User: How does this antibody Fv sit on its target, a DUF2267 domain-containing protein from Myxococcota?

Target: MATLVEQIGKDPVRPQVIADCVDLIDAQVKQKGFMIKSAYAMIKGIKKKFIPEVVDTLLDDWLGKIQPHYDKWAATSISPPASSFSDYVIARSDDVAEDLLSVTDARAEKTSHTTAKKMYGRMRAGAKKDVIEAMPELSKMIERHLAAIPKSAAQ

Starting design: VH: QVQLVQSGAEVKKPGASVKVSCKASGYTSPFSYINWMRQAPGQGLEWMGWILPDLGLTTYADKFQGRVTFTLDTSISTAYMELSRLRSDDTAVYYCARWVKNEDDPKEGVIWGQGTLVTVSS VL: DVVMTQSPLSLPVTLGQPASISCRSSQSFEDTDEFSFLHWYLQKPGQSPQLLIYEDSKRASGVPDRFSGSGSGTDFTLKISRVEAEDVGVYYCMQAIDGYRTFGQGTKLEIK

This is the structural model for those sequences.
């Protein structure tokens, strides 16, 4: 059975998954006050590939954190499943958001930059709320990519 | 309430450098970037660049690239703008400005420092 | 290079009458990802500038509702529904696009 990384974390699918993730981040930032939106726009204007590169760096780890939830959904469902993977994940969005943020938590623990670590801690609770709000679109994005894989390629 | 207090007026000779300070008091929120502007006598506002303290990022307007440096001392909540190789046409009032969002006010705002006159004369 | 052009540069107005200031950008909004913004500032005589309008049309804290901003793309307008004596000063638009800021040249509003 192929993992999420093997199915949607590799070429030729990976570039579109990254682009869709960037779109989700943009959508979340648009909901913020001008201070955050302005800083985000400046970063994108100065280094156009910064956000896609961050997503590319973290994508395998994020998919790895989603994998247990995907496996559990698949194992507790009959064929066809009684509920979608999206519905399953939304019902567990608090836990899934914590799992996804554990990736950035681990990177913040390893940094030697005390100021950056402190600022991450200040933002962490707000980031969880943002991930929970994005959970419907995030999970549907994963479903779309999985559904688009030809069955002969998924073996 | 956030206030920005800048250092006092300076008189410099051509070729020297100047360092203007901008001290924040009161609450400052994360990602509160600091813009630096100047205004020559009788002229309009000119953007010099910004610093984003939380990420340590700086951007300078093309006109000032290579002559201006923004720095920050977080321990005393003070930002600095240093302009080198001064010319007579650098005579201006220099401003710092920060974006602010109060928890009690759904509307947003910008706080400007009082300005620092820098006079460059031979 | 973004150039912001304001018109008029001088605006004498009768007290109680409306006023309108135009700001045109040399760069089209069509190429942005919705993170490009236009602001309006007022600099009263002898004072630092103050924010009036941010994100094209949002009034800043403490700004009276007689001030309104509108526009999109390359064309933006600041309107004052009824000019008061305290509105005297120089009005600047500023475009924030792709991480850079550009001020217009200013419009001096004065009472006739």
């Amino acid at each position: 059975m192929a993992t999420l990384v093997e199915q949607i974390g590799k070429d030729p699918v990976r570039p579109q998954v990254i682009a869709d993730c960037v779109d989700l981040i943009d959508a979340q930032v648009k909901q913020k006050g001008f201070m955050i939106k302005s800083a985000y726009a400046m970063i994108k204007g100065i280094k156009k590939k910064f956000i896609p590169e961050v997503v590319d760096t973290l994508l395998d780890d994020w998919l790895g954190k989603i994998q247990p939830h995907y496996d559990k959904w698949a194992a507790t469902s009959i064929s066809p499943p009684a509920s979608s993977f999206s519905d399953y994940v939304i019902a567990r969005s608090d836990d899934v958001a914590e799992d996804l943020l554990s990736v950035t938590d681990a990177r913040a623990e390893k940094t030697s930059h005390t100021t950056a670590k402190k600022m991450y801690g200040r933002m962490r609770a707000g980031a969880k709320k943002d991930v929970i709000e994005a959970m419907p679109e995030l999970s549907k994005m994963i479903e779309r990519h999985l559904a688009a894989i030809p069955k002969s390629a998924a073996q | 309430q956030v206030q920005l207090v800048q250092s006092g007026a300076e008189v410099k000779k051509p070729g020297a450098s100047v360092k203007v300070s901008c001290k924040a008091s009161g609450y400052t929120s994360p990602f509160s970037y600091i813009n630096w502007m100047r205004q020559a006598p009788g002229q309009g506002l000119e953007w010099m660049g910004w610093i984003l303290p939380d990420l340590g990022l700086t951007t300078y307007a093309d006109k000032f690239q290579g002559r201006v440096t923004f720095t920050l001392d977080t321990s005393i909540s003070t930002a600095y703008m240093e302009l080198s190789r001064l010319r007579s046409d650098d005579t201006a009032v220099y401003y710092c400005a920060r974006w602010v969002k109060n928890e009690d006010d759904p509307k947003e705002g910008v706080i400007w420092g009082q300005g620092t006159l820098v006079t460059v004369s031979s | 290079d973004v150039v912001m052009t304001q018109s008029p540069l001088s605006l004498p107005v009768t007290l109680g009458q409306p006023a309108s200031i135009s700001c045109r950008s040399s760069q089209s909004f069509e190429d942005t990802d919705e993170f490009s913004f236009l602001h309006w500032y007022l600099q009263k005589p002898g004072q630092s500038p103050q924010l009036l309008i941010y994100e094209d049309s949002k009034r800043a804290s403490g700004v009276p509702d007689r001030f309104s901003g509108s526009g999109s793309g390359t064309d933006f307008t600041l309107k004052i529904s009824r000019v008061e004596a305290e509105d005297v000063g120089v009005y600047y638009c500023m475009q924030a696009i792709d991480g850079y800021r550009t001020f217009g040249q200013g419009t001096k509003l004065e009472i006739k």

Expert: It covers a mostly helical surface. Numbering sequentially along each chain, target Phe34 lies among heavy-chain Trp99 and Glu108 and light-chain Phe37, His39, Tyr54 and Glu55. CDR-H1 and CDR-H2 meet a nonpolar patch of target Ala39, Met42, Ile43, Met119 and Met123, while acidic light-chain residues pair with target Lys30, Lys37 and Lys44. All structures here are computed, and every outcome is an assessment of a predicted interface, not a measurement.

User: Taking the best design so far as the template for each round, what does heavy-chain W99I do?

Expert: It underperforms badly in silico. Trp99 in CDR-H3 rests against target Phe34 and Met35, and with isoleucine the antibody cannot be placed reliably. Isoleucine's branched shape may fit this spot poorly.

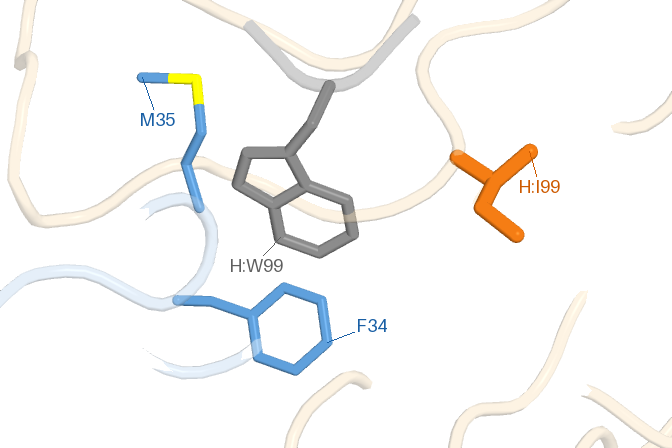
Heavy-chain W99I laid onto the earlier pose, with the old side chain gray, the new one orange, and target Phe34 and Met35 blue. Throughout, dashed lines are the polar contacts of just the one model drawn; the description keeps to bonds found in a majority of the models.

User: What about heavy-chain W99A with light-chain D98G?

Expert: The modelled interface deteriorates sharply, leaving no dependable pose. Light-chain Asp98 only grazes target Ala41 and Gly45, so lost packing around target Phe34 and Met35 is the likelier cause, though this round does not separate the replacements.

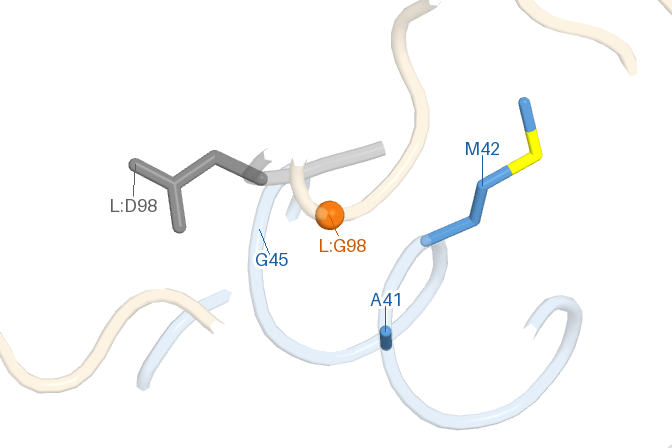
Light-chain D98G laid onto the earlier pose, beside target Ala41, Met42 and Gly45.

User: And light-chain E55R with light-chain G99A?

Expert: This pair underperforms by a wide margin in silico, and its placement is uncertain. Light-chain Glu55 touches target Phe34 and forms a salt bridge with Lys37, which arginine would be expected to repel. Light-chain Gly99 only skims target Ala41 and Met42, but its replacement could contribute too.

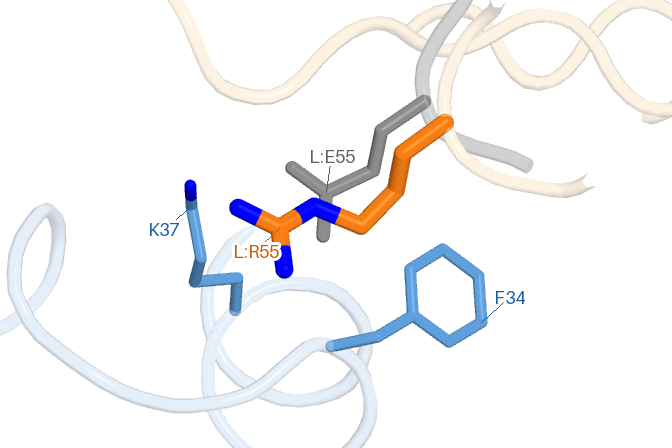
Light-chain E55R with target Phe34 and Lys37.

User: How do heavy-chain F31V and light-chain G99Y fare?

Expert: They come out about level with the template, which stays. Heavy-chain position 31 trades target Met123 for Met35, which heavy-chain Ser29 also reaches, and light-chain Tyr99 lies against target Met42 and Gly45. Gains and losses may cancel.

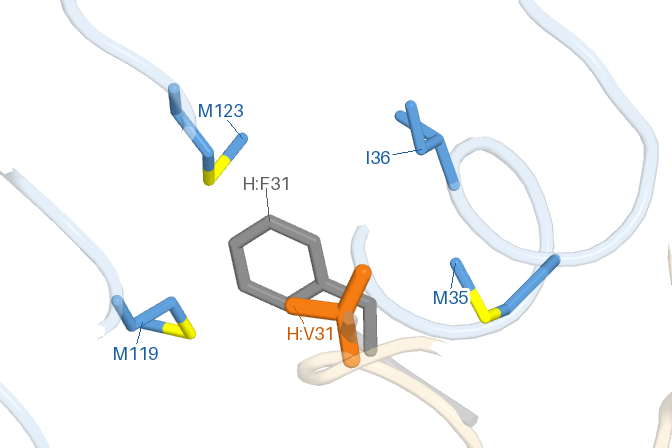
Heavy-chain F31V among target Met35, Ile36, Met119 and Met123.

User: What happens with heavy-chain W99R and light-chain F35L?

Expert: The modelled interface deteriorates severely, with no trustworthy arrangement. Arginine brings charge toward nonpolar target Phe34 and Met35, while leucine removes a ring spanning target Asp26, Val29, Lys30, Lys37, Tyr40 and Ala41. Either could be responsible.

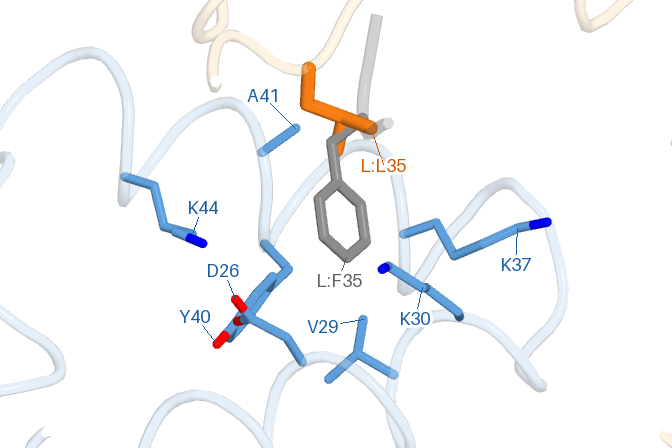
Light-chain F35L laid onto the earlier pose, near target Asp26, Val29, Lys30, Lys37, Tyr40 and Ala41.

User: What about heavy-chain D54L with light-chain D98G?

Expert: Together they outperform the template in silico, and both carry forward. Heavy-chain Leu54 meets target Met119 as aspartate does, but a nonpolar side chain plausibly suits methionine better. Light-chain Gly98 only brushes target Ala41. Elsewhere, heavy-chain Tyr27 gains packing and a hydrogen bond with target Arg122, heavy-chain Phe31 reaches target Met35, and light-chain Phe35 leaves target Asp26. Neither replacement can be credited alone.

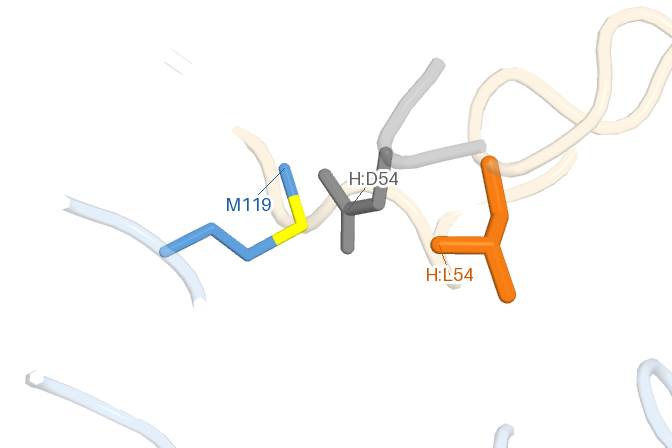
Heavy-chain D54L beside target Met119.

User: What does heavy-chain L57I do on this template?

Expert: The prediction hardly moves, so leucine stays. It contacts target Ile43, Ile46 and Lys47, whereas isoleucine just grazes Ile43. Heavy-chain Leu52 also loses packing, but heavy-chain Tyr33 and light-chain Arg101 settle against target Met42, perhaps compensating.

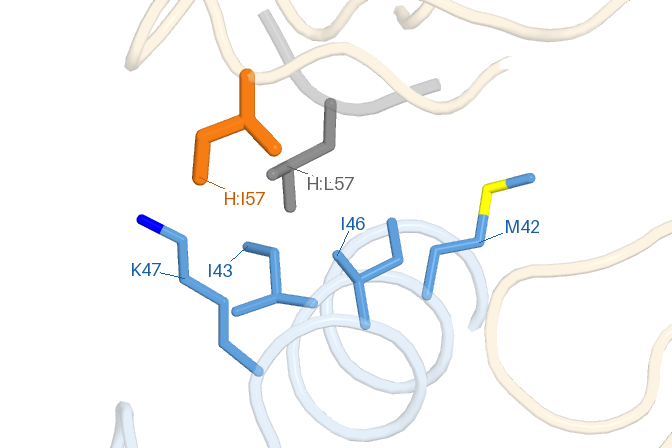
Heavy-chain L57I with target Met42, Ile43, Ile46 and Lys47.

User: And heavy-chain S32P with light-chain G98K?

Expert: They roughly match the template and are not kept. Both positions remain marginal: the proline skims target Met119 where serine skims Met35, and the lysine brushes target Ala41 and Gly45. Heavy-chain Tyr27 loses target Arg122, possibly offset by new packing such as heavy-chain Trp50 against target Ser38.

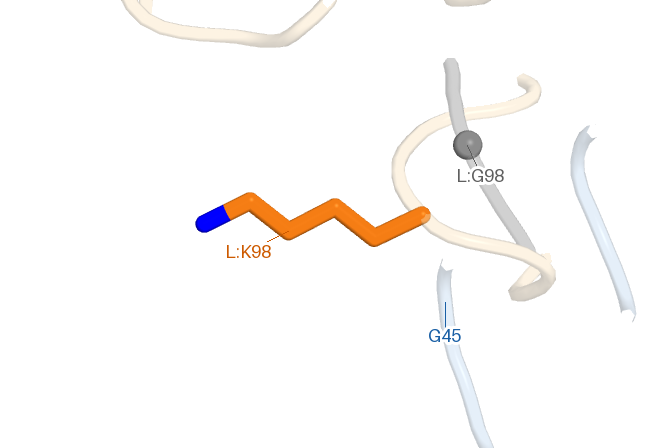
Light-chain G98K beside target Gly45.

User: How about heavy-chain L57E with light-chain Y54V?

Expert: The modelled interface deteriorates. Heavy-chain Glu57 gains a salt bridge with target Lys47 but gives up Ile43 and Ile46, while the smaller valine in the light-chain framework still touches target Phe34. The charge pair may not repay the lost nonpolar contact, although the valine could share the blame.

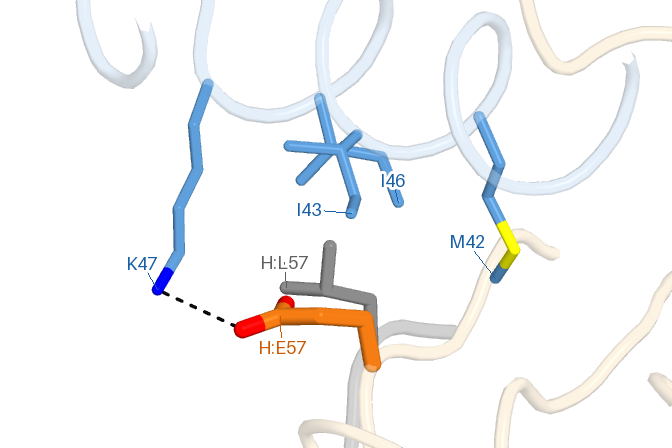
Heavy-chain L57E with target Met42, Ile43, Ile46 and Lys47.

User: What of heavy-chain L57I with light-chain E55D?

Expert: There is no clear change in silico, and the template stands. The isoleucine holds target Ile43 and Lys47 but not Ile46. The aspartate keeps both the contact with target Phe34 and the salt bridge to Lys37, suggesting that a shorter acid suffices.

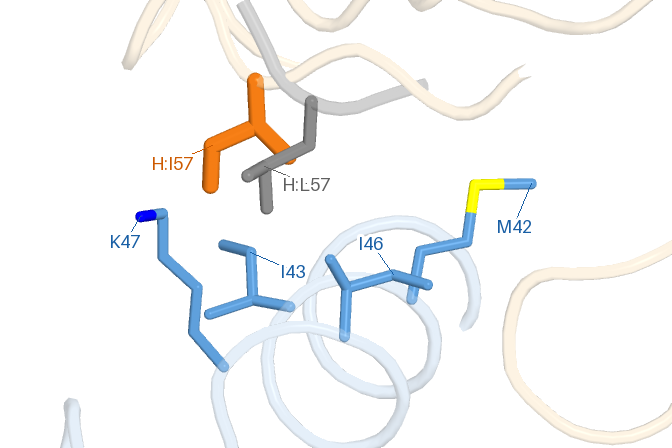
Heavy-chain L57I near target Met42, Ile43, Ile46 and Lys47.

User: And heavy-chain E108L?

Expert: It performs much like the template and is not adopted. The glutamate lies against target Gly33 and Phe34 and hydrogen-bonds to the backbone of Phe34 and Met35. Leucine retains only the Phe34 packing, so those bonds appear dispensable.

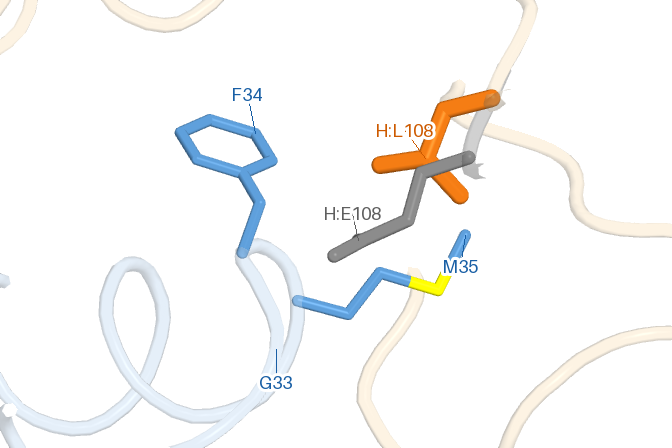
Heavy-chain E108L with target Gly33, Phe34 and Met35.

User: What follows from heavy-chain W99I with light-chain E55W?

Expert: The variant underperforms heavily in silico and finds no convincing pose. W99I is already damaging alone in the starting design. Tryptophan at light-chain position 55 also removes the charge partner of target Lys37, but its own cost cannot be separated.

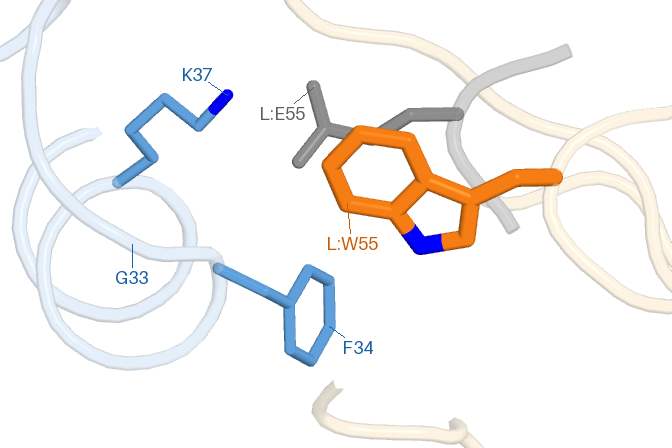
Light-chain E55W with target Gly33, Phe34 and Lys37.

User: How does heavy-chain P30L do?

Expert: The outcome is essentially unchanged, so proline remains. Either nonpolar side chain rests on target Met119. Heavy-chain Tyr27 parts from target Arg122, and light-chain Arg101 loses its hydrogen bond to target Ser38, without evident cost.

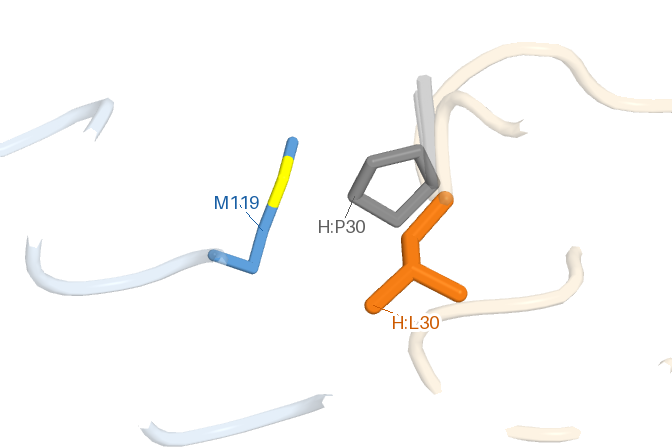
Heavy-chain P30L beside target Met119.

User: And light-chain R101L?

Expert: It about ties with the template, which is retained. This CDR-L3 position exchanges a hydrogen bond to target Ser38 for nonpolar contact with Met42, while light-chain Phe37 slips off target Lys37. The trade seems even.

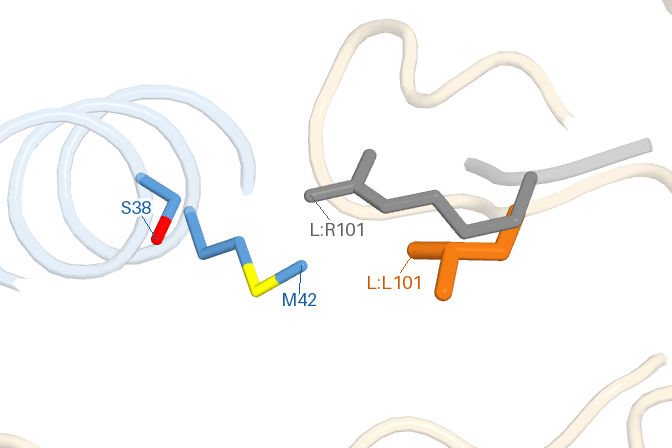
Light-chain R101L with target Ser38 and Met42.

User: What does heavy-chain Y33V do?

Expert: The modelled interface improves, and valine joins the template. The CDR-H1 tyrosine touches and hydrogen-bonds to target Ser38, whereas valine sits against Ala39 and Met42. A compact hydrophobic side chain probably suits that nonpolar stretch of helix better. Light-chain Glu34 also gains packing and a salt bridge with target Lys30, which may help, while light-chain Arg101 loses its bond to target Ser38.

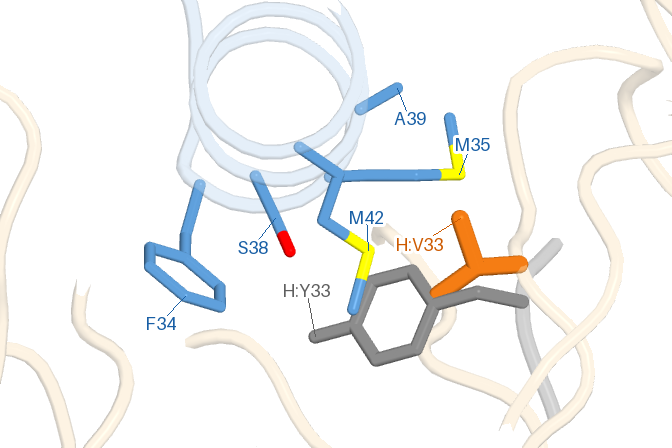
Heavy-chain Y33V among target Phe34, Met35, Ser38, Ala39 and Met42.

User: What about heavy-chain W99P with heavy-chain P106G?

Expert: This pair outperforms the template in silico, and both are kept. Heavy-chain Pro99 preserves tryptophan's contacts with target Phe34 and Met35, while position 106 has no consistent target contact before or after. Heavy-chain Val110 now reaches target Phe34, and light-chain Tyr100 reaches target Ile46, although heavy-chain Glu108 loses its hydrogen bonds to the target backbone. Stiffening one point in CDR-H3 and loosening another may reshape the loop, but neither replacement is isolated. In this setting, position 99 evidently needs no large ring.

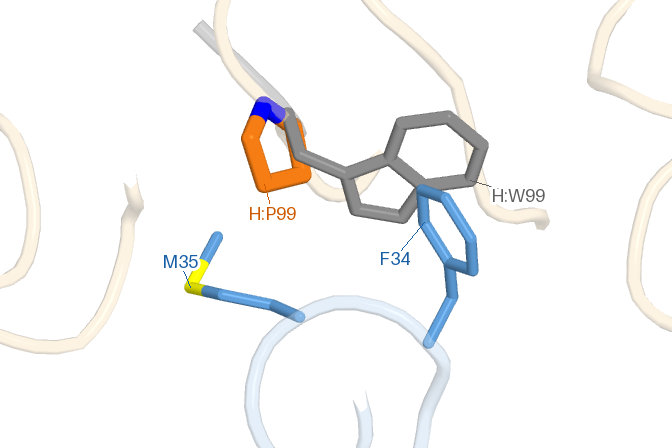
Heavy-chain W99P with target Phe34 and Met35.

User: And heavy-chain I51M with light-chain F35H?

Expert: They underperform in silico and are dropped. Heavy-chain position 51 only grazes target Met42 either way. Light-chain His35 keeps target Val29, Lys30 and Tyr40 but loses Asp26. Heavy-chain Leu57 also leaves target Met42, and light-chain Tyr100 leaves target Ile46. The smaller, more polar ring may cover its patch less well, though the methionine could matter too.

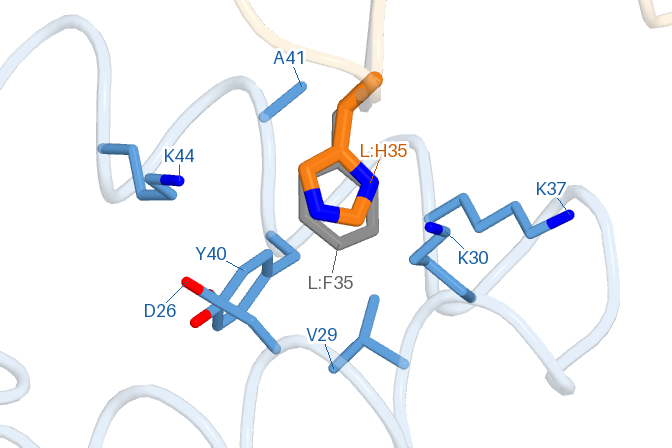
Light-chain F35H near target Asp26, Val29, Lys30 and Tyr40.

User: Which design ranks best overall?

Expert: The one carrying heavy-chain Y33V, D54L, W99P and P106G with light-chain D98G. It far outperforms the start in silico, and its interface is predicted with confidence.

Its sequence: VH: QVQLVQSGAEVKKPGASVKVSCKASGYTSPFSVINWMRQAPGQGLEWMGWILPLLGLTTYADKFQGRVTFTLDTSISTAYMELSRLRSDDTAVYYCARPVKNEDDGKEGVIWGQGTLVTVSS VL: DVVMTQSPLSLPVTLGQPASISCRSSQSFEDTDEFSFLHWYLQKPGQSPQLLIYEDSKRASGVPDRFSGSGSGTDFTLKISRVEAEDVGVYYCMQAIGGYRTFGQGTKLEIK

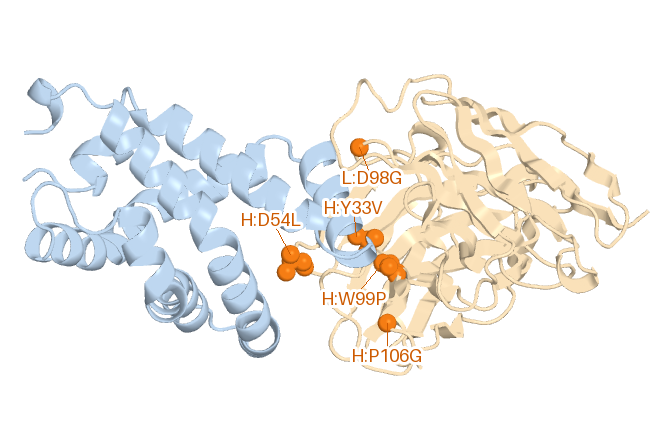
The whole final complex, with the target pale blue, the binder pale orange and side chains that differ from the start as orange spheres.

User: What does this target want from a binder?

Expert: The predictions favor broad nonpolar coverage. Target Phe34 is surrounded by heavy-chain Pro99, Glu108 and Val110 and light-chain His39 and Tyr54. The helical face of target Ala39, Met42, Ile43 and Ile46 takes hydrophobic side chains: a compact valine at heavy-chain position 33, heavy-chain Trp50, Leu52, Leu55 and Leu57, and light-chain Tyr100. Heavy-chain Pro30 and Phe31 extend that coverage to target Met119 and Met123.

On the light chain, they favor phenylalanine at position 35, against target Val29 and Tyr40, and acids at positions 34 and 55, facing target Lys30 and Lys37. Hydrogen bonds to target Ser38 or the Phe34 backbone seem optional.

The clearest thing to avoid is isoleucine at heavy-chain position 99, where the predictions prefer tryptophan, or proline accompanied by heavy-chain Gly106. Judging only from paired replacements, they also disfavor alanine or arginine there, glutamate at heavy-chain position 57 and, on the light chain, leucine or histidine at 35, valine at 54, and arginine or tryptophan at 55.